# Interface edits in a nanobody designed against a phage protein

The target was a phage protein, possibly a single domain of it, and the binder was a 114-residue nanobody (VHH). All structures and binding effects were computed, so experiments might show something different.

Target sequence: MNYNVYCDESCHLEHDGINVMTLGAVWCSKEKVKVINSRIIEIKEKHGIYANAEIKWTKVSPSKLCLYSDIVDYFFSERDLHFRGLVIPDKGILNHDRFAQTHDDWYYKMYFDMLKAIFSPNDAYNIYIDIKDTHSYRKAQKLHEVCCNSAYDFSARIIKKIQPIRSHEVQIMQLVDILTGALGYRNRRFPETFSQSEAKKQLISQIQESSHYSLTQTTLYRESKVNLLVWESNK

Starting nanobody sequence: QVQLVESGGGLVQAGGSLRLSCAASGSISDIIAMGWYRQAPGKQRELVAAINFLGGINYADSVKGRFTLSRDNAKNTVYLQMNSLKPEDTAVYYCNVELIRDYWGQGTQVTVSS

Predicted structure:
């Protein structure tokens, strides 16, 4: 059938000079998109937030925790919502000089590696990535090429499009940001002197309890709700 | 660590057949594709046939209808049945396993005499 896939990424430089990269995708059937977006708006309005107000991981705070907790509860209660995340604990491991690959080639292969567990040859996918800068359209075009080539989908029957969108205009993209941010935060290597946000820790604990995962380890390939890949350099 | 074991090459007369085998082992979860490339002296390495994570098979035009790729999913082994061989098929055949990076076999010589 037809699915919509909403993708986000983040990269954090740790205190030891190592970059941690996180990719995330939320997908649902295309027919459910309007209902899901409406439900997210309803949760915002319950907490006194306008529909067009952006929610995101960086805004998780003690005063807003109940809002974000309800968003996470909705994700787990909605059977048509699914998440896949990919964590690269040391982006420096991706040293392309040894294998004569460019950084761009490696980036798109990692992005594809995140997405490929979602794909089925009998289904069709519309993929949306967040607009970050003027290069987002080129990025979407290149990613589409990489995905279609790897899937042998030369007529774009399976991977119909990859398209940039503005995250503040799409409710599901805001959900992707929250889940991807939580995954990234759980996999950060904070120094012992760093005071972590208690609100973010509580939200992560809620995700851990609801998913039954630590969020630090690769899950089974066929995991359908919270599917994780923690990348290792020897792969 | 990925190990590839290739077998089945050799010398054959034009019109004959050979079957290549490649077994992958080690850290091989999440394979994107497996298959065969070949390289003749003085030429670039080229795709012969590969099977991907969706079960799709991609053949080079020069071998379509003559070569058949199959896979034993339980053993992560691919087989290349090469029929109606031509002198132009003479090359070193390399097994390839694509993960996030490519892994290559050591190669097996296929020589087709006229």
């Amino acid at each position: 059938m037809n699915y919509n896939v909403y993708c986000d990424e983040s990269c954090h430089l740790e205190h030891d000079g190592i970059n941690v990269m996180t990719l995330g995708a939320v997908w649902c059937s295309k027919e459910k998109v309007k209902v899901i977006n409406s439900r997210i708006i309803e949760i915002k309005e319950k907490h006194g937030i306008y529909a067009n107000a952006e929610i995101k991981w960086t805004k998780v705070s003690p005063s807003k925790l109940c809002l974000y907790s309800d968003i996470v509860d909705y994700f787990f209660s909605e059977r048509d919502l699914h998440f896949r995340g990919l964590v690269i604990p040391d982006k420096g491991i991706l040293n392309h000089d040894r294998f004569a690959q460019t950084h761009d080639d490696w980036y798109y292969k990692m992005y594809f590696d995140m997405l490929k567990a979602i794909f089925s040859p009998n289904d069709a996918y519309n993929i949306y990535i967040d607009i970050k800068d003027t290069h987002s359209y080129r990025k979407a075009q290149k990613l589409h090429e990489v995905c279609c080539n790897s899937a042998y989908d030369f007529s774009a029957r399976i991977i119909k499009k990859i398209q940039p969108i503005r995250s503040h205009e799409v409710q599901i993209m805001q959900l992707v940001d929250i889940l991807t941010g939580a995954l990234g935060y759980r996999n950060r290597r904070f120094p012992e002197t760093f005071s972590q946000s208690e609100a973010k820790k509580q939200l992560i604990s809620q995700i851990q309890e609801s998913s039954h995962y630590s969020l630090t380890q690769t899950t089974l390939y066929r995991e359908s709700k919270v599917n994780l890949l923690v990348w290792e350099s020897n792969k | 660590q990925v190990q590839l074991v290739e077998s089945g090459g050799g010398l054959v007369q034009a019109g004959g057949s050979l079957r290549l085998s490649c077994a992958a082992s080690g850290s091989i979860s999440d394979i994107i594709a497996m298959g065969w490339y070949r390289q003749a002296p003085g030429k670039q390495r080229e795709l012969v046939a590969a099977i991907n994570f969706l079960g799709g098979i991609n053949y080079a035009d020069s071998v379509k209808g003559r070569f058949t790729l199959s896979r034993d999913n339980a053993k992560n082994t691919v087989y290349l049945q090469m029929n109606s061989l031509k002198p132009e098929d003479t090359a070193v055949y390399y097994c390839n396993v694509e993960l996030i990076r490519d892994y290559w076999g050591q190669g097996t010589q296929v020589t087709v005499s006229s």

Residues are numbered sequentially along each chain, not by an antibody scheme. The target site combined helical residues, including W106, K109, F112 and K116, with loop residues such as F119, P121, Y152 and W231. The nanobody's CDR1 lay against target F112 and K116, CDR2 reached toward P121 and Y152, and CDR3 met W106 and W231. Each candidate was built on and compared with the template, the best design up to that point.

## Candidate 1: I32T

With I32T engineered into the binder, the target was predicted to find it a far looser partner. In CDR1, I32 had packed against target F112 and K116. Threonine is smaller and more polar, but the candidate had no reliable pose, so contacts could not explain the loss. The starting design remained the template.

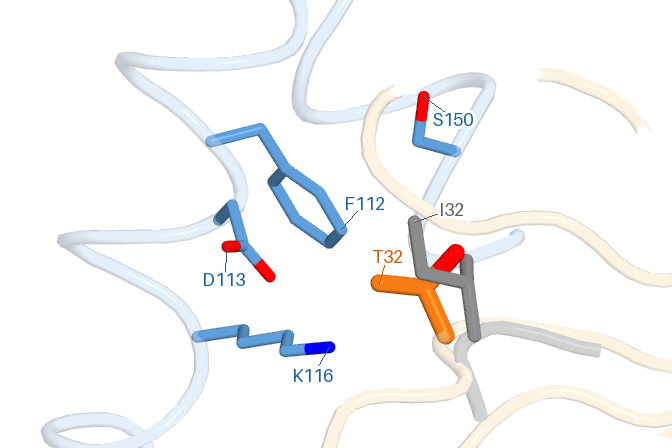
I32T with target F112, D113, K116 and S150, showing the old side chain in gray, the new one in orange and target residues in blue. Each close-up shows one of several predicted models, with close polar atoms joined by dashes; some don't hold up in repeat predictions, and the text doesn't count them.

## Candidate 2: G56A

Variant G56A showed increased predicted affinity relative to the template. G56 in CDR2 had only grazed target Y152, whereas alanine packed against it. The added methyl group probably gave the aromatic ring a nonpolar surface to rest on. G56A was carried forward.

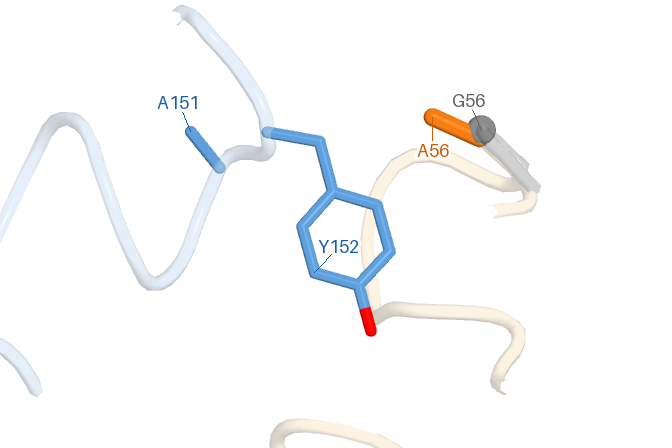
G56A with target A151 and Y152.

## Candidate 3: D30Y/I57E

The D30Y/I57E variant was modelled as a much weaker binder than the template. D30 in CDR1 had sat near the like-charged target D113. Tyrosine removed that pairing, packed against target T218, Y221 and L229, and formed a backbone hydrogen bond with K116. Position 57 in CDR2 only brushed target Y152 before and after, while binder I100 lost its packing against D113. These contacts did not account for so large a decline, and both edits were discarded.

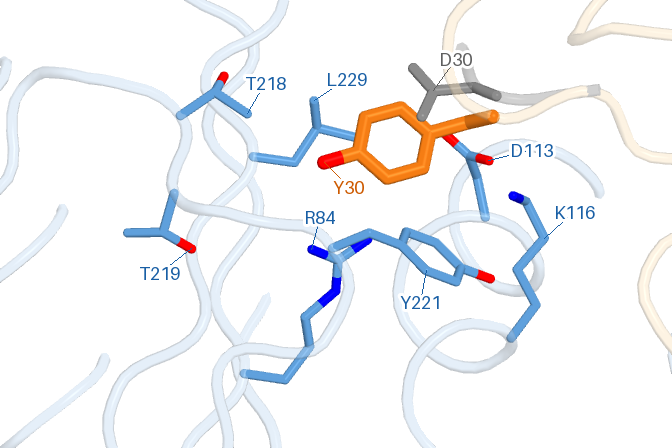
D30Y with target D113, K116, T218, Y221 and L229.

## Candidate 4: F53L/R101K

According to the prediction, F53L/R101K left the binder holding the target far less tightly. F53 in CDR2 had packed among target F112, K116, F119 and A151, and R101 in CDR3 against target W106. No dependable pose emerged. Leucine may have filled the first site less well than an aromatic ring, although the edits were not separated. The template was unchanged.

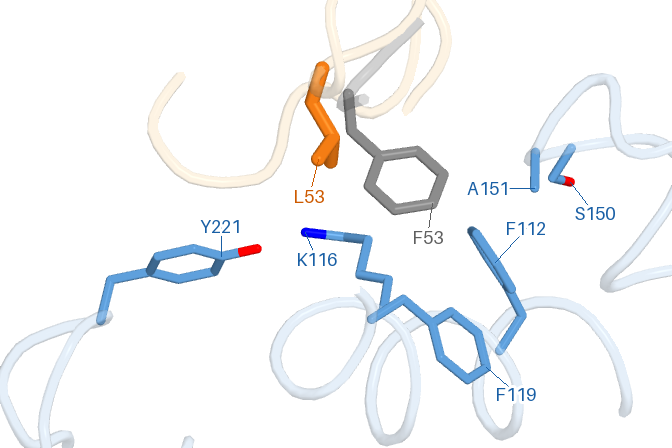
F53L laid onto the earlier design's pose, with target F112, K116, F119 and A151.

## Candidate 5: D30N/A56I

When D30N/A56I was introduced, the binder became a tighter predicted partner for the target. Asparagine removed the negative charge near target D113 and made only light contact with D113, K116 and L229. Isoleucine kept the packing against target Y152 and extended it to P121. Relief of repulsion and added nonpolar contact could each have contributed. Both edits entered the template.

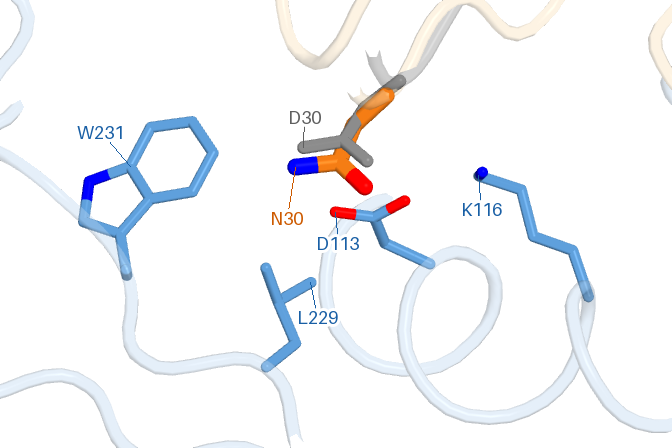
D30N with target D113, K116, L229 and W231.

## Candidate 6: F53L/I100M

For variant F53L/I100M, computed affinity fell far below the template's. Besides replacing the F53 ring, it put a flexible methionine in place of I100 in CDR3, which had packed against target K109, M110 and W231 and formed a backbone hydrogen bond with Q101. The pose could not be assigned with confidence, and the pair was dropped. This second loss involving F53L suggested, without isolating it, that the ring mattered.

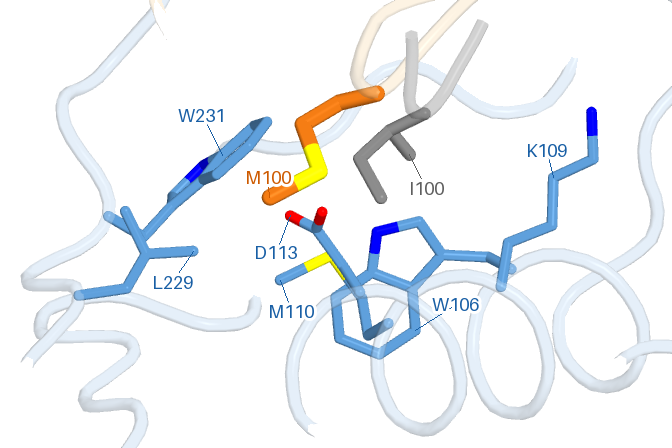
I100M laid onto the earlier design's pose, with target W106, K109, M110 and W231.

## Candidate 7: N52R/L54M

The N52R/L54M variant was expected to be a far weaker binder than the template. In CDR2, N52 had hydrogen-bonded to the backbone of target S150 and A151 and packed against Y152, while L54 rested on target F119, S120, P121 and A151. No credible pose was obtained. The longer side chains may have fitted this close-packed region poorly, and neither was kept.

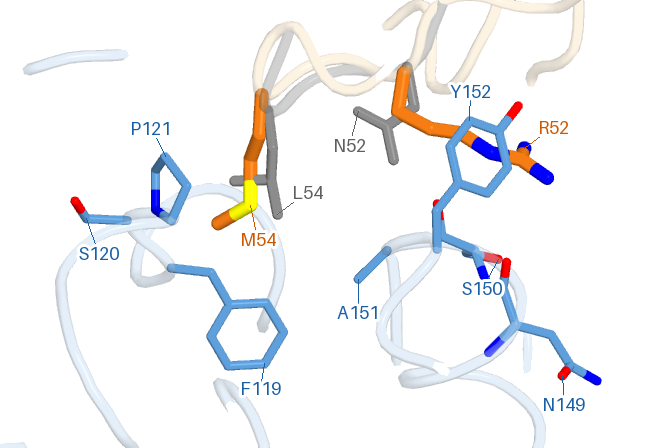
N52R/L54M laid onto the earlier design's pose, with target F119, S120, P121, S150, A151 and Y152.

## Candidate 8: I56K

In the model, I56K left the binder attached less tightly. Lysine retained the packing against target Y152, but lost isoleucine's contact with P121 and brought a positive charge close to target R157. Reduced packing and repulsion were both plausible causes. The template kept I56.

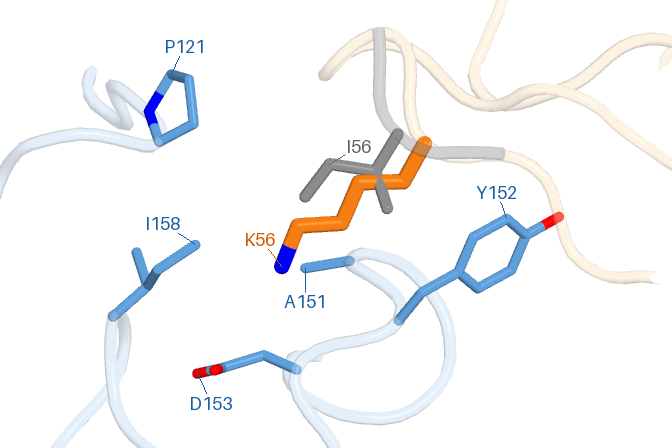
I56K with target P121, A151, Y152, D153 and I158.

## Candidate 9: I31Y

With I31Y in place, the target was predicted to find the binder an essentially unchanged partner. Both side chains at this CDR1 position made only marginal contact with target K116, so the ring apparently had little to engage. Binder N30 gained a backbone hydrogen bond with K116 without evident benefit. The edit was not adopted.

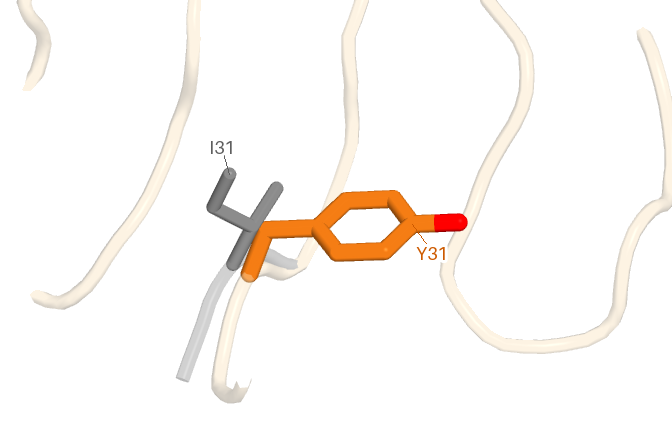
I31Y, with no target residue close enough to be drawn.

## Candidate 10: N30M/L99W

Variant N30M/L99W had decreased predicted affinity relative to the template. Methionine turned asparagine's light contacts into packing against target D113, K116, Y221 and L229. In CDR3, L99 had grazed target K109, but tryptophan found no consistent contact. As in the tyrosine variant, more packing at position 30 accompanied a loss, though a second edit again obscured the cause. The pair was set aside.

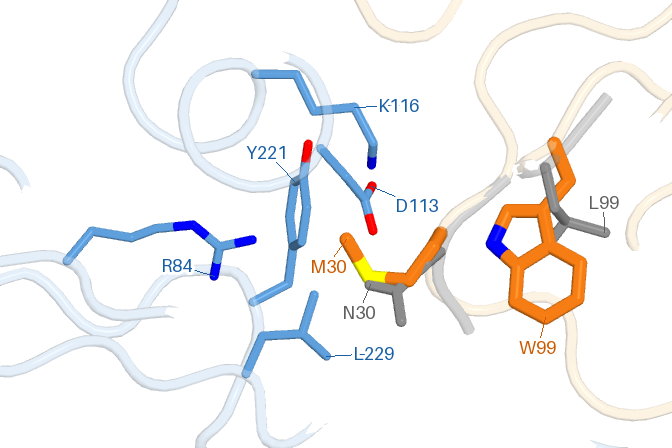
N30M/L99W with target R84, D113, K116, Y221 and L229.

## Candidate 11: I32G/N58Y

The I32G/N58Y variant was computed to bind much more weakly than the template. Glycine gave up the packing of I32 against target F112 and only brushed K116. In CDR2, tyrosine packed against target Y152, as N58 had. Binder N30 gained packing and a backbone hydrogen bond with K116. Leaving F112 without a side chain to meet was a plausible but unisolated cause, and the template stood.

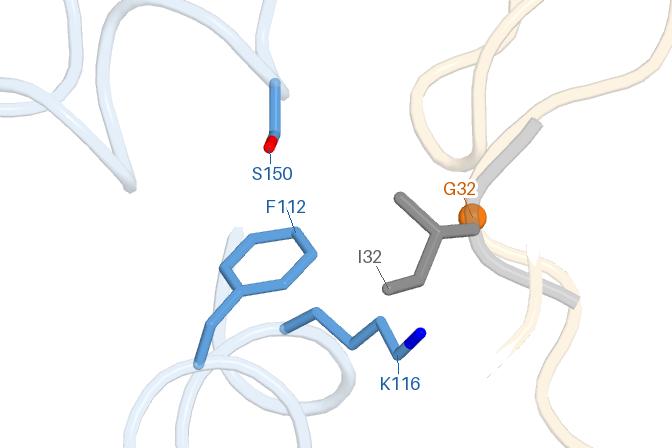
I32G with target F112, K116 and S150.

## Candidate 12: N30K/I56L

N30K/I56L was expected to loosen the binder's hold on the target. Like asparagine, lysine made only slight contacts, here with target K116, L229 and E232, and formed no salt bridge with D113. Leucine merely skimmed target P121, A151, Y152 and I158, suggesting that isoleucine's shape mattered as well as its hydrophobicity. Neither edit was retained.

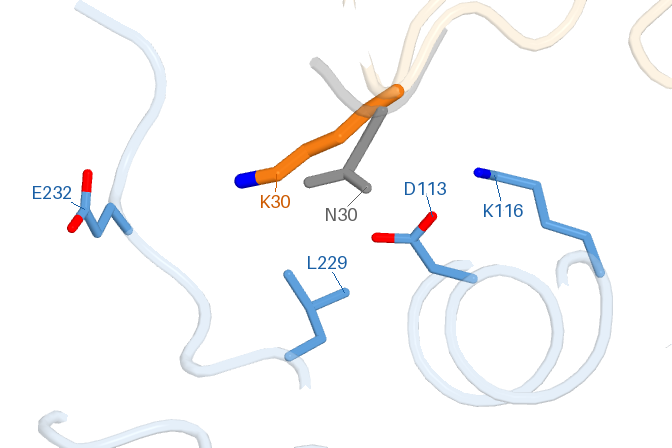
N30K with target D113, K116, L229 and E232.

## Candidate 13: A33L/I56Q

Once A33L/I56Q was built in, the binder became a far looser predicted partner. A33 in CDR1 had lightly touched target Y152, and I56 had packed against Y152 and P121. The candidate lacked a trustworthy pose. Crowding by leucine or a polar glutamine on the nonpolar patch might have been responsible. The template did not change.

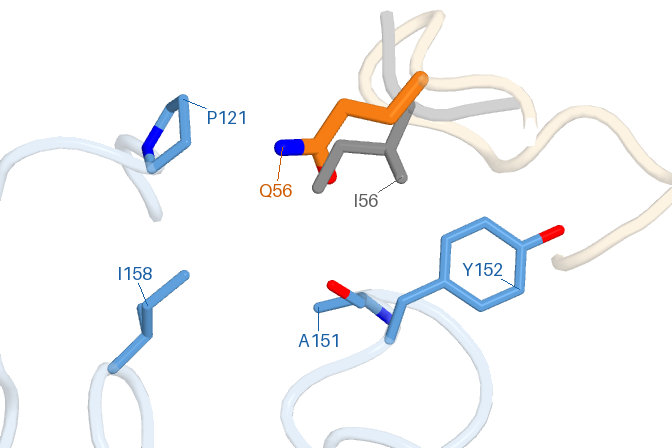
I56Q with target P121, A151, Y152 and I158.

## Candidate 14: I32T/I100F

Variant I32T/I100F showed increased computed affinity relative to the template. Threonine preserved the packing against target F112 and replaced packing on K116 with a hydrogen bond. Phenylalanine kept the contacts with target K109, M110 and W231, added L94 and W106, and formed a backbone hydrogen bond with K109 instead of Q101. Binder N30 also gained a backbone hydrogen bond with K116, and binder N58 reached target F154.

The ring probably filled its hydrophobic site more completely, but I100F was not tested alone. Because I32T had been strongly unfavorable in the starting design, its effect seemed to depend on the other edits present. Both edits were carried forward.

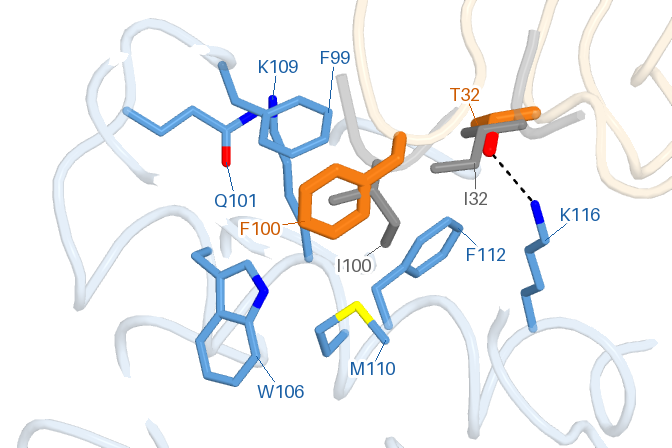
I32T/I100F with target Q101, W106, K109, M110, F112 and K116.

## Candidate 15: N52D/N58D

The N52D/N58D variant was predicted to be a far weaker binder than the template. N52 had hydrogen-bonded to the backbone of target S150 and A151, and N58 had packed against target Y152 and F154. No reliable pose was found. Aspartate lacks asparagine's side-chain hydrogen-bond donor, and two negative charges may have been costly beside aromatic rings. Both edits were rejected.

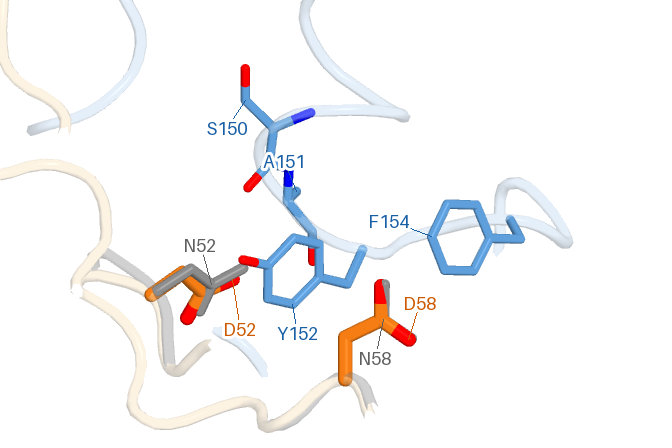
N52D/N58D laid onto the earlier design's pose, with target S150, A151, Y152 and F154.

## The final design

Candidate 14 was the best overall, differing from the start by D30N/I32T/G56I/I100F. Its interface was modelled with confidence, and it was predicted to bind far better than the starting design.

Final nanobody sequence: QVQLVESGGGLVQAGGSLRLSCAASGSISNITAMGWYRQAPGKQRELVAAINFLGIINYADSVKGRFTLSRDNAKNTVYLQMNSLKPEDTAVYYCNVELFRDYWGQGTQVTVSS

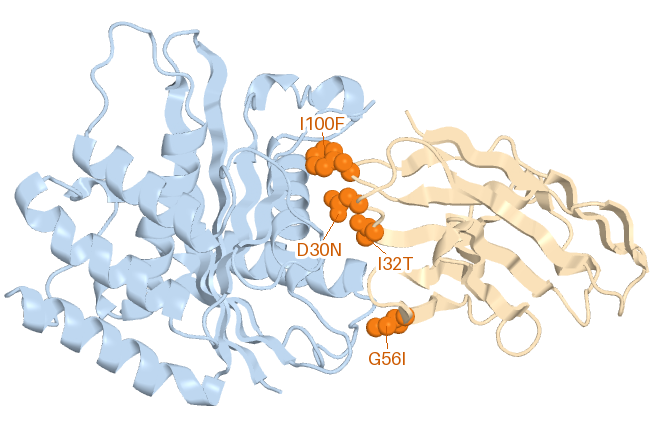
The final complex, with the target in pale blue, the binder in pale orange and side chains that differ from the start as orange spheres.

## What the predictions favor

The predictions favored a CDR2 with a small neutral amide at position 52 for the target's S150 and A151 backbone, phenylalanine at 53 between target F112 and F119, and leucine at 54 against target P121. Target Y152 was best served by nonpolar isoleucine at binder position 56 and neutral asparagine at 58. In CDR3, the best design placed an aromatic ring at 100 among target L94, W106, M110 and W231. In CDR1, it used asparagine at 30 and threonine at 32 to hydrogen-bond with target K116 while still covering F112, although threonine was favored only alongside the other edits.

The predictions argued against a positive charge at binder position 56, near target R157, and showed no gain from tyrosine at 31. With less certainty, because these edits came in pairs, they disfavored charged residues at 52 or 58, loss of the ring at 53, glycine at 32, and a negative charge or a long or bulky side chain at 30.